The target is the bacterial protein uL22, a component of the large ribosomal subunit.

Target sequence: MEEKVQSRPKRSILHRTRKQEEASRPVIEARAVARYVRISPFKARAVINAIRGKSVTEAQAILQFSSKKAARIILKVLNSAIANAQNNHGLNPESLYVSQCYVDEGPRLKRLWPRGRGRADILLKRMSHITVVVRDKSKERELSQ

The site is rich in lysine and arginine. On the target, it spans a strand running from R31 to V37, a helical surface bearing K43, K69, R72, I73 and K76, the loop residues R38, S67 and K68, and further strands carrying R111, W113 and K125. The binder is an acidic, 63-residue minibinder with an N-terminal loop and two helices.

Starting binder sequence: DEEVVEFTDEEMIFINLEDMEDDVEMIMEYIKEGDNEQAYQYLAEFVENFEDIAELIEDLEEQ

In silico complex, binder last:
């Protein structure tokens, strides 16, 4: 019957509109990673744990004034995550916080360390993969409704 | 949406030097506490950092 044909376009239009809105949903997080960094995962974790859950402003202050040596590495990763959020997704740095951060152990390489007099020791070279994720707290609250 | 961060050879030299300084401090503290196993672990990290610096310096000499 002709009535059935007329009702189909309305439902199809509604599905397209909903799908377009879902595809245009704003990105509220950004991440940065440094892979194969020549630093002990143990030392890197000690520093990165201090910034988890902090606002990016507070995390930057913690890292900038830290006496810990890994802070330079983690600060660069954090700043790159902030720049990613700002430049690529238009997020406001004043609303960002460290939602996730962690250090993964990278591959280990066996190295011969010359001891002199024809001797060499085998040493394990440790590496780390460092990840920092920031999220927009304001937009996170809006999307949870 | 992942940004990849890289470090220059100069940045890594500074980081490794600072890490070696911390390694010495930790070695001394663990020796005072009598924990030779932990002291040895930091000594191994010190040697690793030294080798990394040597490799980075060789890279700079190619210029």
């Amino acid at each position: 019957m002709e009535e059935k044909v007329q009702s189909r376009p309305k439902r199809s239009i509604l599905h397209r509109t909903r799908k377009q809105e879902e595809a245009s949903r704003p990105v509220i997080e950004a991440r940065a990673v440094a892979r194969y960094v020549r630093i002990s995962p143990f030392k890197a974790r000690a520093v990165i744990n201090a910034i988890r859950g902090k606002s990016v402003t507070e995390a930057q202050a913690i890292l900038q004034f830290s006496s810990k040596k890994a802070a330079r590495i983690i600060l660069k990763v954090l700043n790159s995550a902030i720049a990613n959020a700002q430049n690529n997704h238009g997020l406001n740095p004043e609303s960002l916080y460290v939602s996730q951060c962690y250090v993964d152990e990278g591959p280990r390489l066996k190295r011969l360390w010359p001891r002199g007099r024809g001797r060499a020791d085998i040493l394990l070279k440790r590496m780390s993969h460092i990840t920092v994720v920031v999220r927009d707290k304001s937009k996170e609250r809006e999307l949870s409704q | 949406d992942e940004e990849v961060v890289e470090f220059t050879d100069e940045e890594m030299i500074f980081i490794n030097l600072e890490d070696m300084e911390d390694d010495v401090e930790m070695i001394m503290e663990y020796i005072k506490e009598g924990d030779n196993e932990q002291a040895y672990q930091y000594l191994a990290e010190f040697v690793e950092n030294f080798e990394d610096i040597a490799e980075l310096i060789e890279d700079l000499e190619e210029q």

All structures and binding effects described here come from computation and have yet to be confirmed by experiment. Substitutions always refer to the binder, and target residues are identified as such.

## Design 1: E18F

E18, in the first helix, lies against target R72 and forms a salt bridge with it. With phenylalanine in its place, predicted binding is essentially unchanged. The ring still rests on the arginine, which may make up for the lost charge pair, or that pair may contribute little. The starting design remains the current lead.

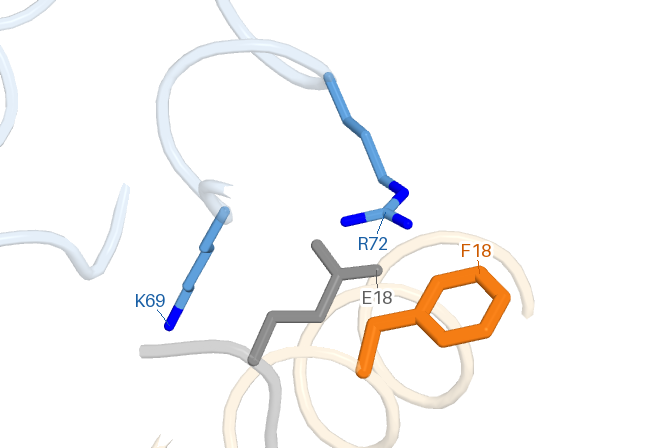
E18F beside target K69 and R72, with the old side chain in gray, the new one in orange and target residues in blue. In every panel, a dashed line is a polar contact in that particular model; some don't hold up in repeat predictions, and the text doesn't count them.

## Design 2: E18Q

The same glutamate, paired with target R72, becomes its neutral amide. This substitution is predicted to be tolerated, without gain, and is not kept. Q18 only grazes the arginine, so the two variants together suggest that neither charge nor close packing matters much here.

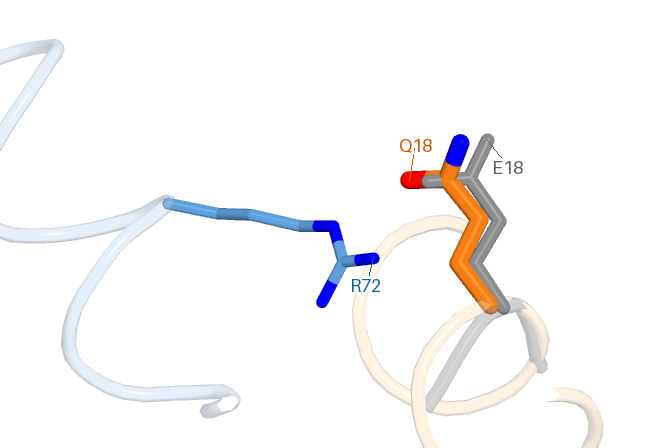
E18Q near target R72, with the old binder laid onto the new pose.

## Design 3: F7N and E48R

F7, in the loop, rests on target I73 and K76, while E48, in the second helix, lies against target K125. Predicted binding is weaker when both are replaced, and the pair is dropped. The complex cannot be modelled reliably, so its new contacts are unknown. Either the loss of a hydrophobic ring or a positive charge facing a basic surface could be responsible.

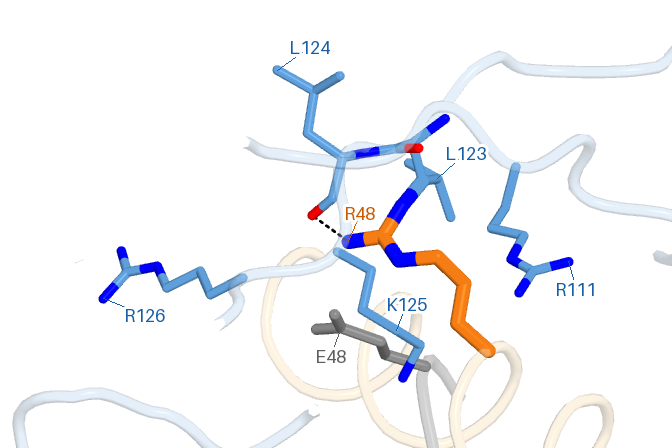
E48R with target R111, L123, K125 and R126.

## Design 4: V4F and E51L

V4 makes only glancing contact with target V33 and R35, and E51, in the second helix, sits against target W113. The two hydrophobic replacements leave predicted binding about the same and are not retained. F4 lies on target R35 and L51 on target R111, while binder Y40 and A44 gain contacts with target R115 and L123, respectively. Gains and losses may cancel, but this design cannot separate them.

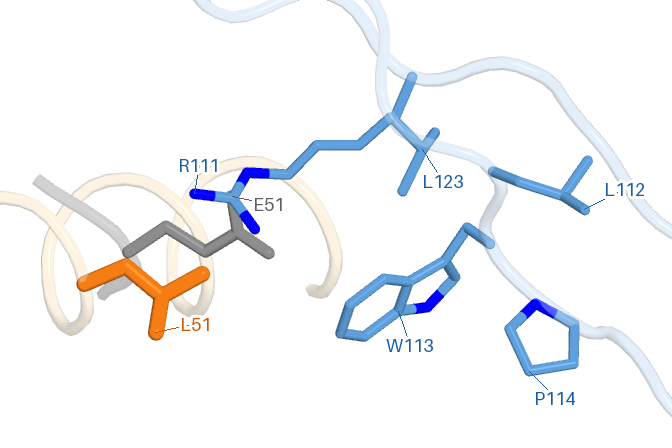
E51L among target R111, W113, P114 and L123.

## Design 5: E3L, V4Q and E21Q

E3 forms backbone hydrogen bonds with target R31 and V33 and touches target A32 and N84. V4 brushes the same strand, and E21, in the first helix, has no stable partner. The predicted effect is neutral, so the current lead stands. L3 preserves the old contacts, as is reasonable for pairing through the backbone. Q4 adds a hydrogen bond to target R35 with no evident net benefit, and Q21 stays unengaged.

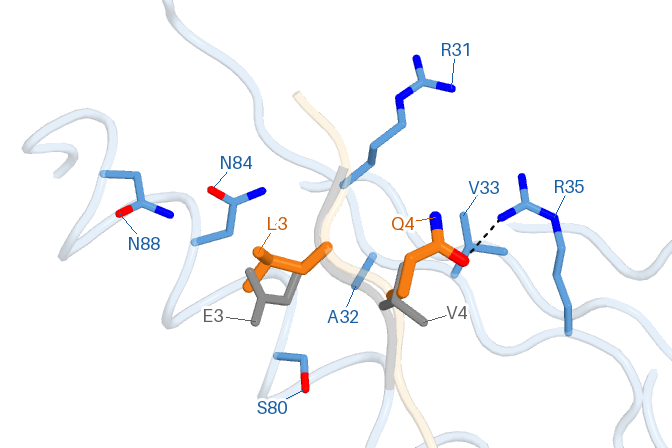
E3L and V4Q with target R31, A32, V33, R35 and N84.

## Design 6: E55D

In the second helix, E55 forms salt bridges with target R38 and R111. Shortening it by one methylene group is predicted to be advantageous, and this design becomes the current lead. D55 gives up target R38 but both packs and pairs with target R111. Elsewhere, binder F7 reaches target V37 and binder E48 pairs with target K43. The shorter acid may let the binder settle more favorably across the site.

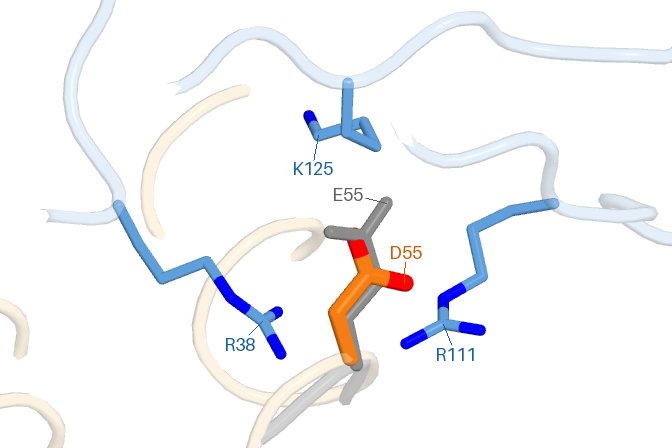
E55D with target R38, R111 and K125, the old binder superimposed on the new pose.

## Design 7: V5R and M12Y

V5 bonds to the backbone of target V33 and nestles among target V33, A34, K76 and V77. M12, in the first helix, touches target I73. Together the substitutions are predicted to be severely damaging, and they are discarded. No dependable bound arrangement emerges. Arginine plausibly fits poorly in a largely nonpolar niche beside a lysine, although the bulky tyrosine could also contribute.

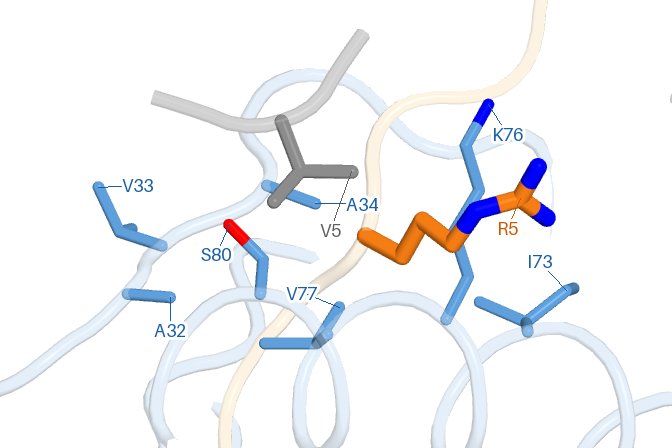
V5R among target V33, A34, I73, K76 and V77, with the variant laid onto the earlier design's pose.

## Design 8: I31V and E45D

Binder I31, in the first helix, makes no lasting contact, and E45, in the second, now only skims target K43. Predicted binding is improved, and both substitutions are carried forward. D45 forms a salt bridge with that lysine, whereas V31 remains out of contact. The charge pair is the likelier explanation, though neither change is tested alone.

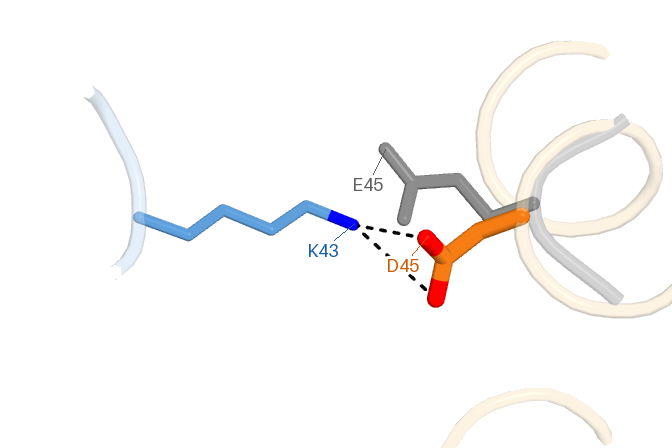
E45D beside target K43, with the old binder overlaid on the new pose.

## Design 9: E3D and V4D

E3 pairs with the backbone of target R31 and V33, while V4 scarcely reaches target V33 and R35. Aspartate at both positions is expected to help, and the pair joins the current lead. D3 keeps the backbone bond to target V33 and forms a salt bridge with target R31, and D4 forms another with target R35. Matching these arginines appears to outweigh the loss of the backbone bond to target R31 and of contacts made by binder D1 and E2. The share due to each aspartate is unknown.

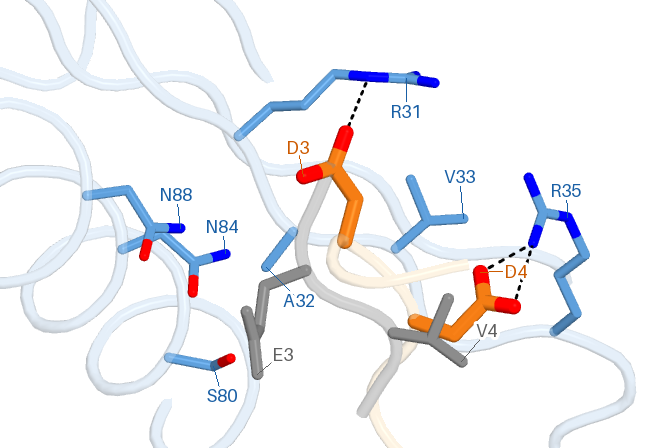
E3D and V4D alongside target R31, V33, R35 and N84.

## Design 10: D22S

D22, in the first helix, lies at the edge of contact with target S67. The predicted effect of serine is positive, and it is kept. S22 hydrogen-bonds to the target serine, although binder V47 loses its contact with target W113. A small hydroxyl group probably suits this uncharged loop residue better than a carboxylate does.

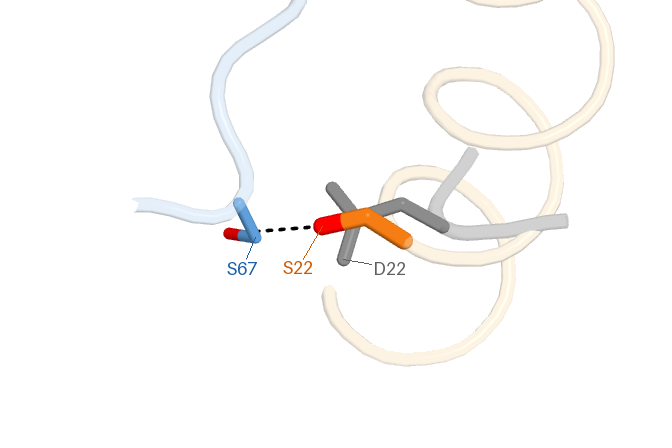
D22S next to target S67.

## Design 11: N16D

N16, also in the first helix, forms a hydrogen bond with target K69. Converting the amide to an acid reduces predicted binding, so asparagine stays. D16 does form a salt bridge with the lysine, and the contacts alone do not explain the result. Another charge on an already acidic helix may cost more in repulsion or desolvation than it returns.

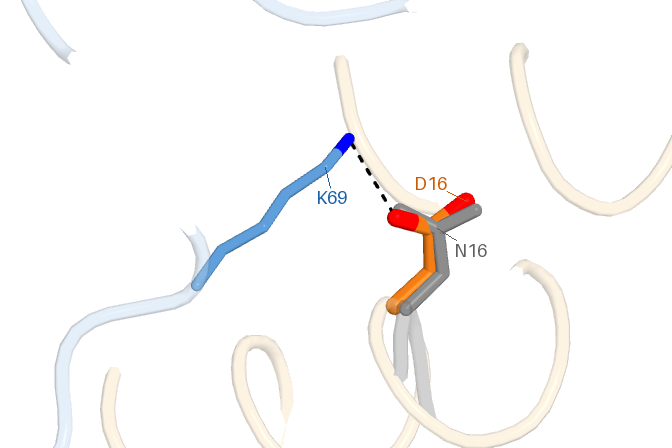
N16D next to target K69.

## Design 12: E6A, D19E and D59E

E6 hydrogen-bonds through its backbone to target K76, D19 now touches target K69 and bonds to its backbone, and D59 has no steady partner. Predicted binding is stronger with the three substitutions, and all enter the current lead. A6 retains the backbone bond, E19 keeps its hold on target K69 while extending to target K68, and E59 remains free. Binder N16 gains packing on target K69 and binder E18 pairs with target R72, while the salt bridge to target K125 passes from binder E51 to D55. The longer reach of E19 may help, but its effect is not isolated.

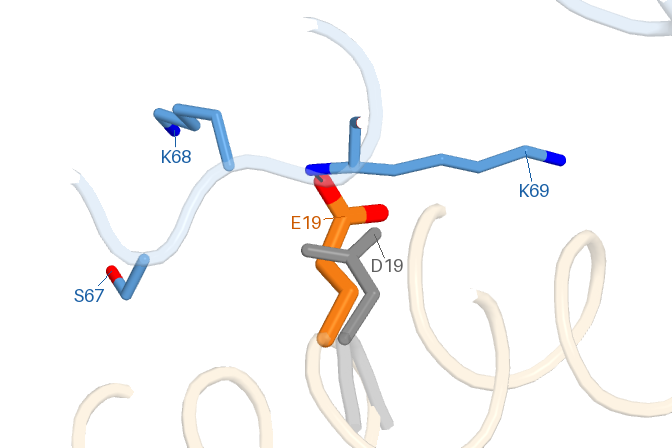
D19E with target S67, K68 and K69.

## Design 13: E51L

E51, which rests on target W113, is now replaced by leucine alone. Predicted binding is much weaker, and the change is rejected. L51 contacts target R111 instead of the tryptophan, and an acid is removed from a basic neighborhood. Since the same substitution is tolerated in design 4, its cost seems to depend on context: V4F may compensate there, or the interface may since have come to rely more on E51.

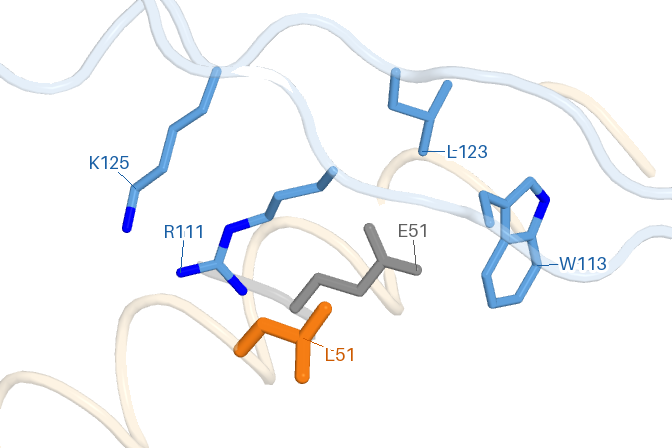
E51L with target R111, W113, L123 and K125.

## Design 14: N16D and E51L

N16 touches and hydrogen-bonds to target K69, and E51 lies on target W113. Replacing both has a strongly negative predicted effect, and neither change is kept. D16 pairs with the lysine, and L51 touches both target R111 and W113. Salt bridges from binder E48 to target R38 and from binder D55 to target K125 disappear. Contact with the tryptophan does not rescue this design, which suggests that the glutamate's charge or polarity also matters.

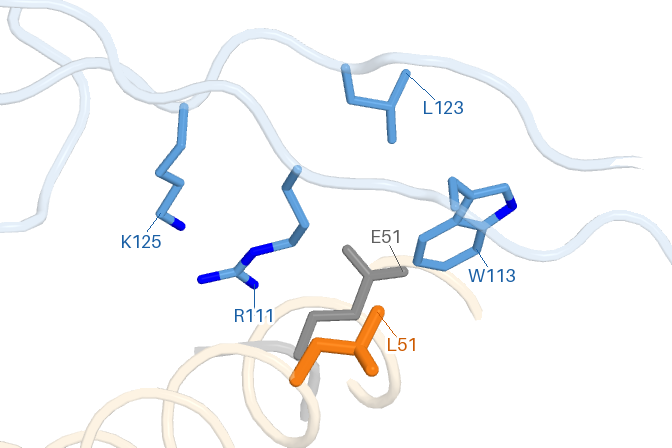
E51L in the design that also carries N16D, with target R111, W113, L123 and K125.

## Design 15: I27T and E51L

I27, in the first helix, has no persistent target contact, whereas E51 meets target W113. This combination is expected to hurt greatly, and the current lead is retained. T27 makes no stable contact either, and L51 again shifts to target R111. The leucine is probably sufficient to explain the loss, given design 13, leaving the effect of threonine uncertain.

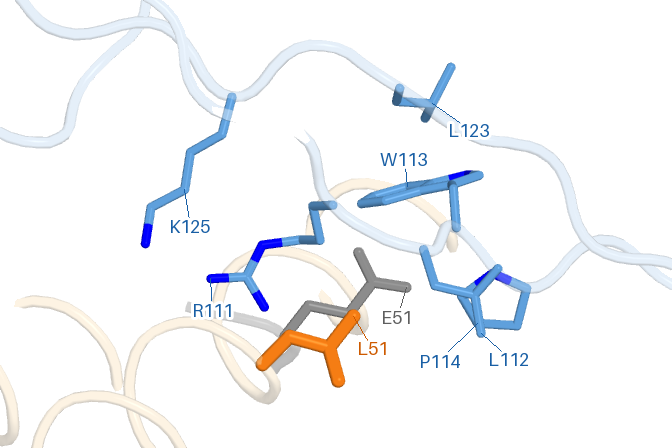
E51L in the design that also carries I27T, with target R111, W113, P114, L123 and K125.

## Design 16: V5M

V5 bonds to the backbone of target V33 and fits against target V33, A34 and K76. Methionine is predicted to be damaging and is not adopted. M5 keeps the backbone bond, but its packing moves from target V33 to V77. Binder A6 loses its hydrogen bond to target K76, although binder F7 gains contact with target V37. A longer side chain may displace the loop, a reading also consistent with the design containing V5R.

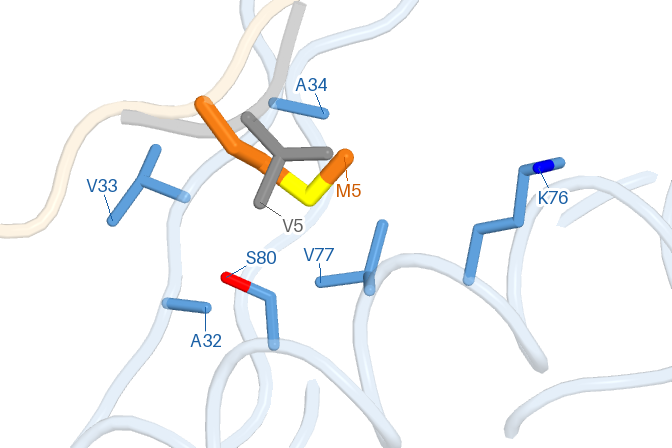
V5M among target V33, A34, K76 and V77.

## Design 17: E2P

E2, near the start of the loop, makes only marginal contact with target N84. Proline leaves predicted binding effectively unchanged and is not carried forward. P2 has no steady partner, while binder D1 gains a salt bridge with target R35. The tip of the loop probably contributes little.

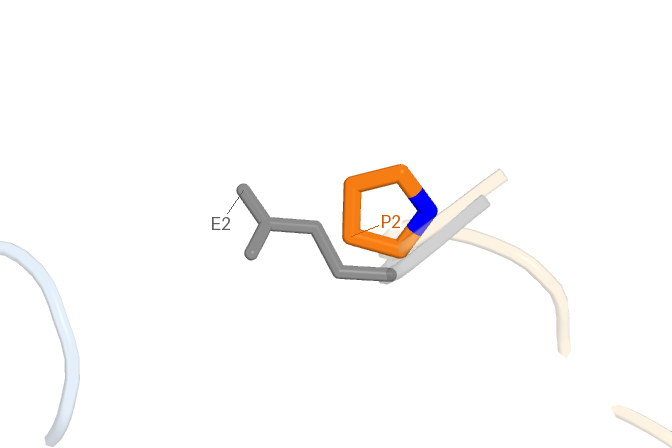
E2P, with no target residue close enough to be drawn.

## Design 18: Q41K

Q41, in the second helix, makes no sustained contact with the target. Lysine is predicted to be tolerated but offers no advantage, so glutamine remains. K41 is likewise unengaged, and a new salt bridge between binder E59 and target R111 brings no evident gain. A positive charge seems acceptable at this position outside the interface.

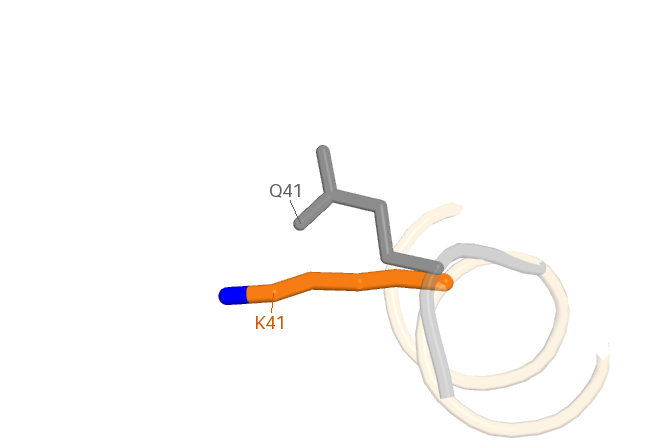
Q41K, with no target residue near enough to be shown.

## The final design and what the predictions favor

The best design overall is design 12, whose interface is modelled with confidence and whose predicted binding is much stronger than that of the starting binder. It carries E3D, V4D, E6A, D19E, D22S, I31V, E45D, E55D and D59E.

Final binder sequence: DEDDVAFTDEEMIFINLEEMESDVEMIMEYVKEGDNEQAYQYLADFVENFEDIADLIEELEEQ

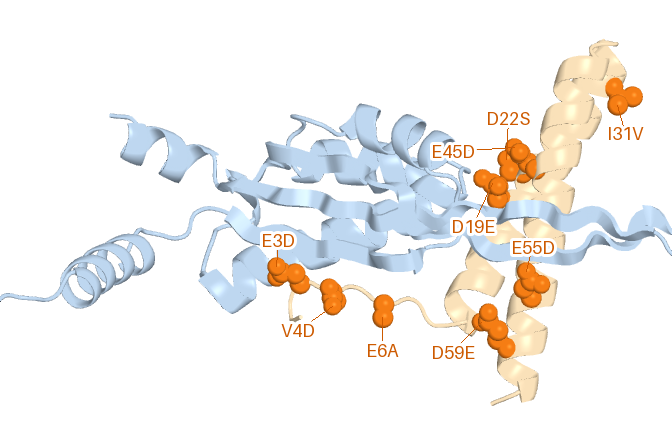
The final complex, with the target in pale blue, the binder in pale orange and side chains that differ from the start as orange spheres.

In the loop, the predictions favor backbone pairing with target V33, aspartates at positions 3 and 4 facing target R31 and R35, and a compact valine at position 5. Binder F7 and I15 supply hydrophobic contact with target I73. Along the first helix, the favored arrangement places a neutral amide at position 16 against target K69, glutamate at 19 across target K68 and K69, and serine at 22 beside target S67. Positions 2, 18 and 41 appear permissive.

In the second helix, the predictions favor acids of suitable length: D45 for target K43, D55 for target R111 and K125, and E51 against target W113, with E48 and D52 pairing with target R38 and nearby lysines. They disfavor longer side chains at position 5, leucine at 51 in the final interface, and the combination of F7N with E48R. They also disfavor aspartate at 16, so even on this basic target an added acid is expected to help only where its surroundings suit it.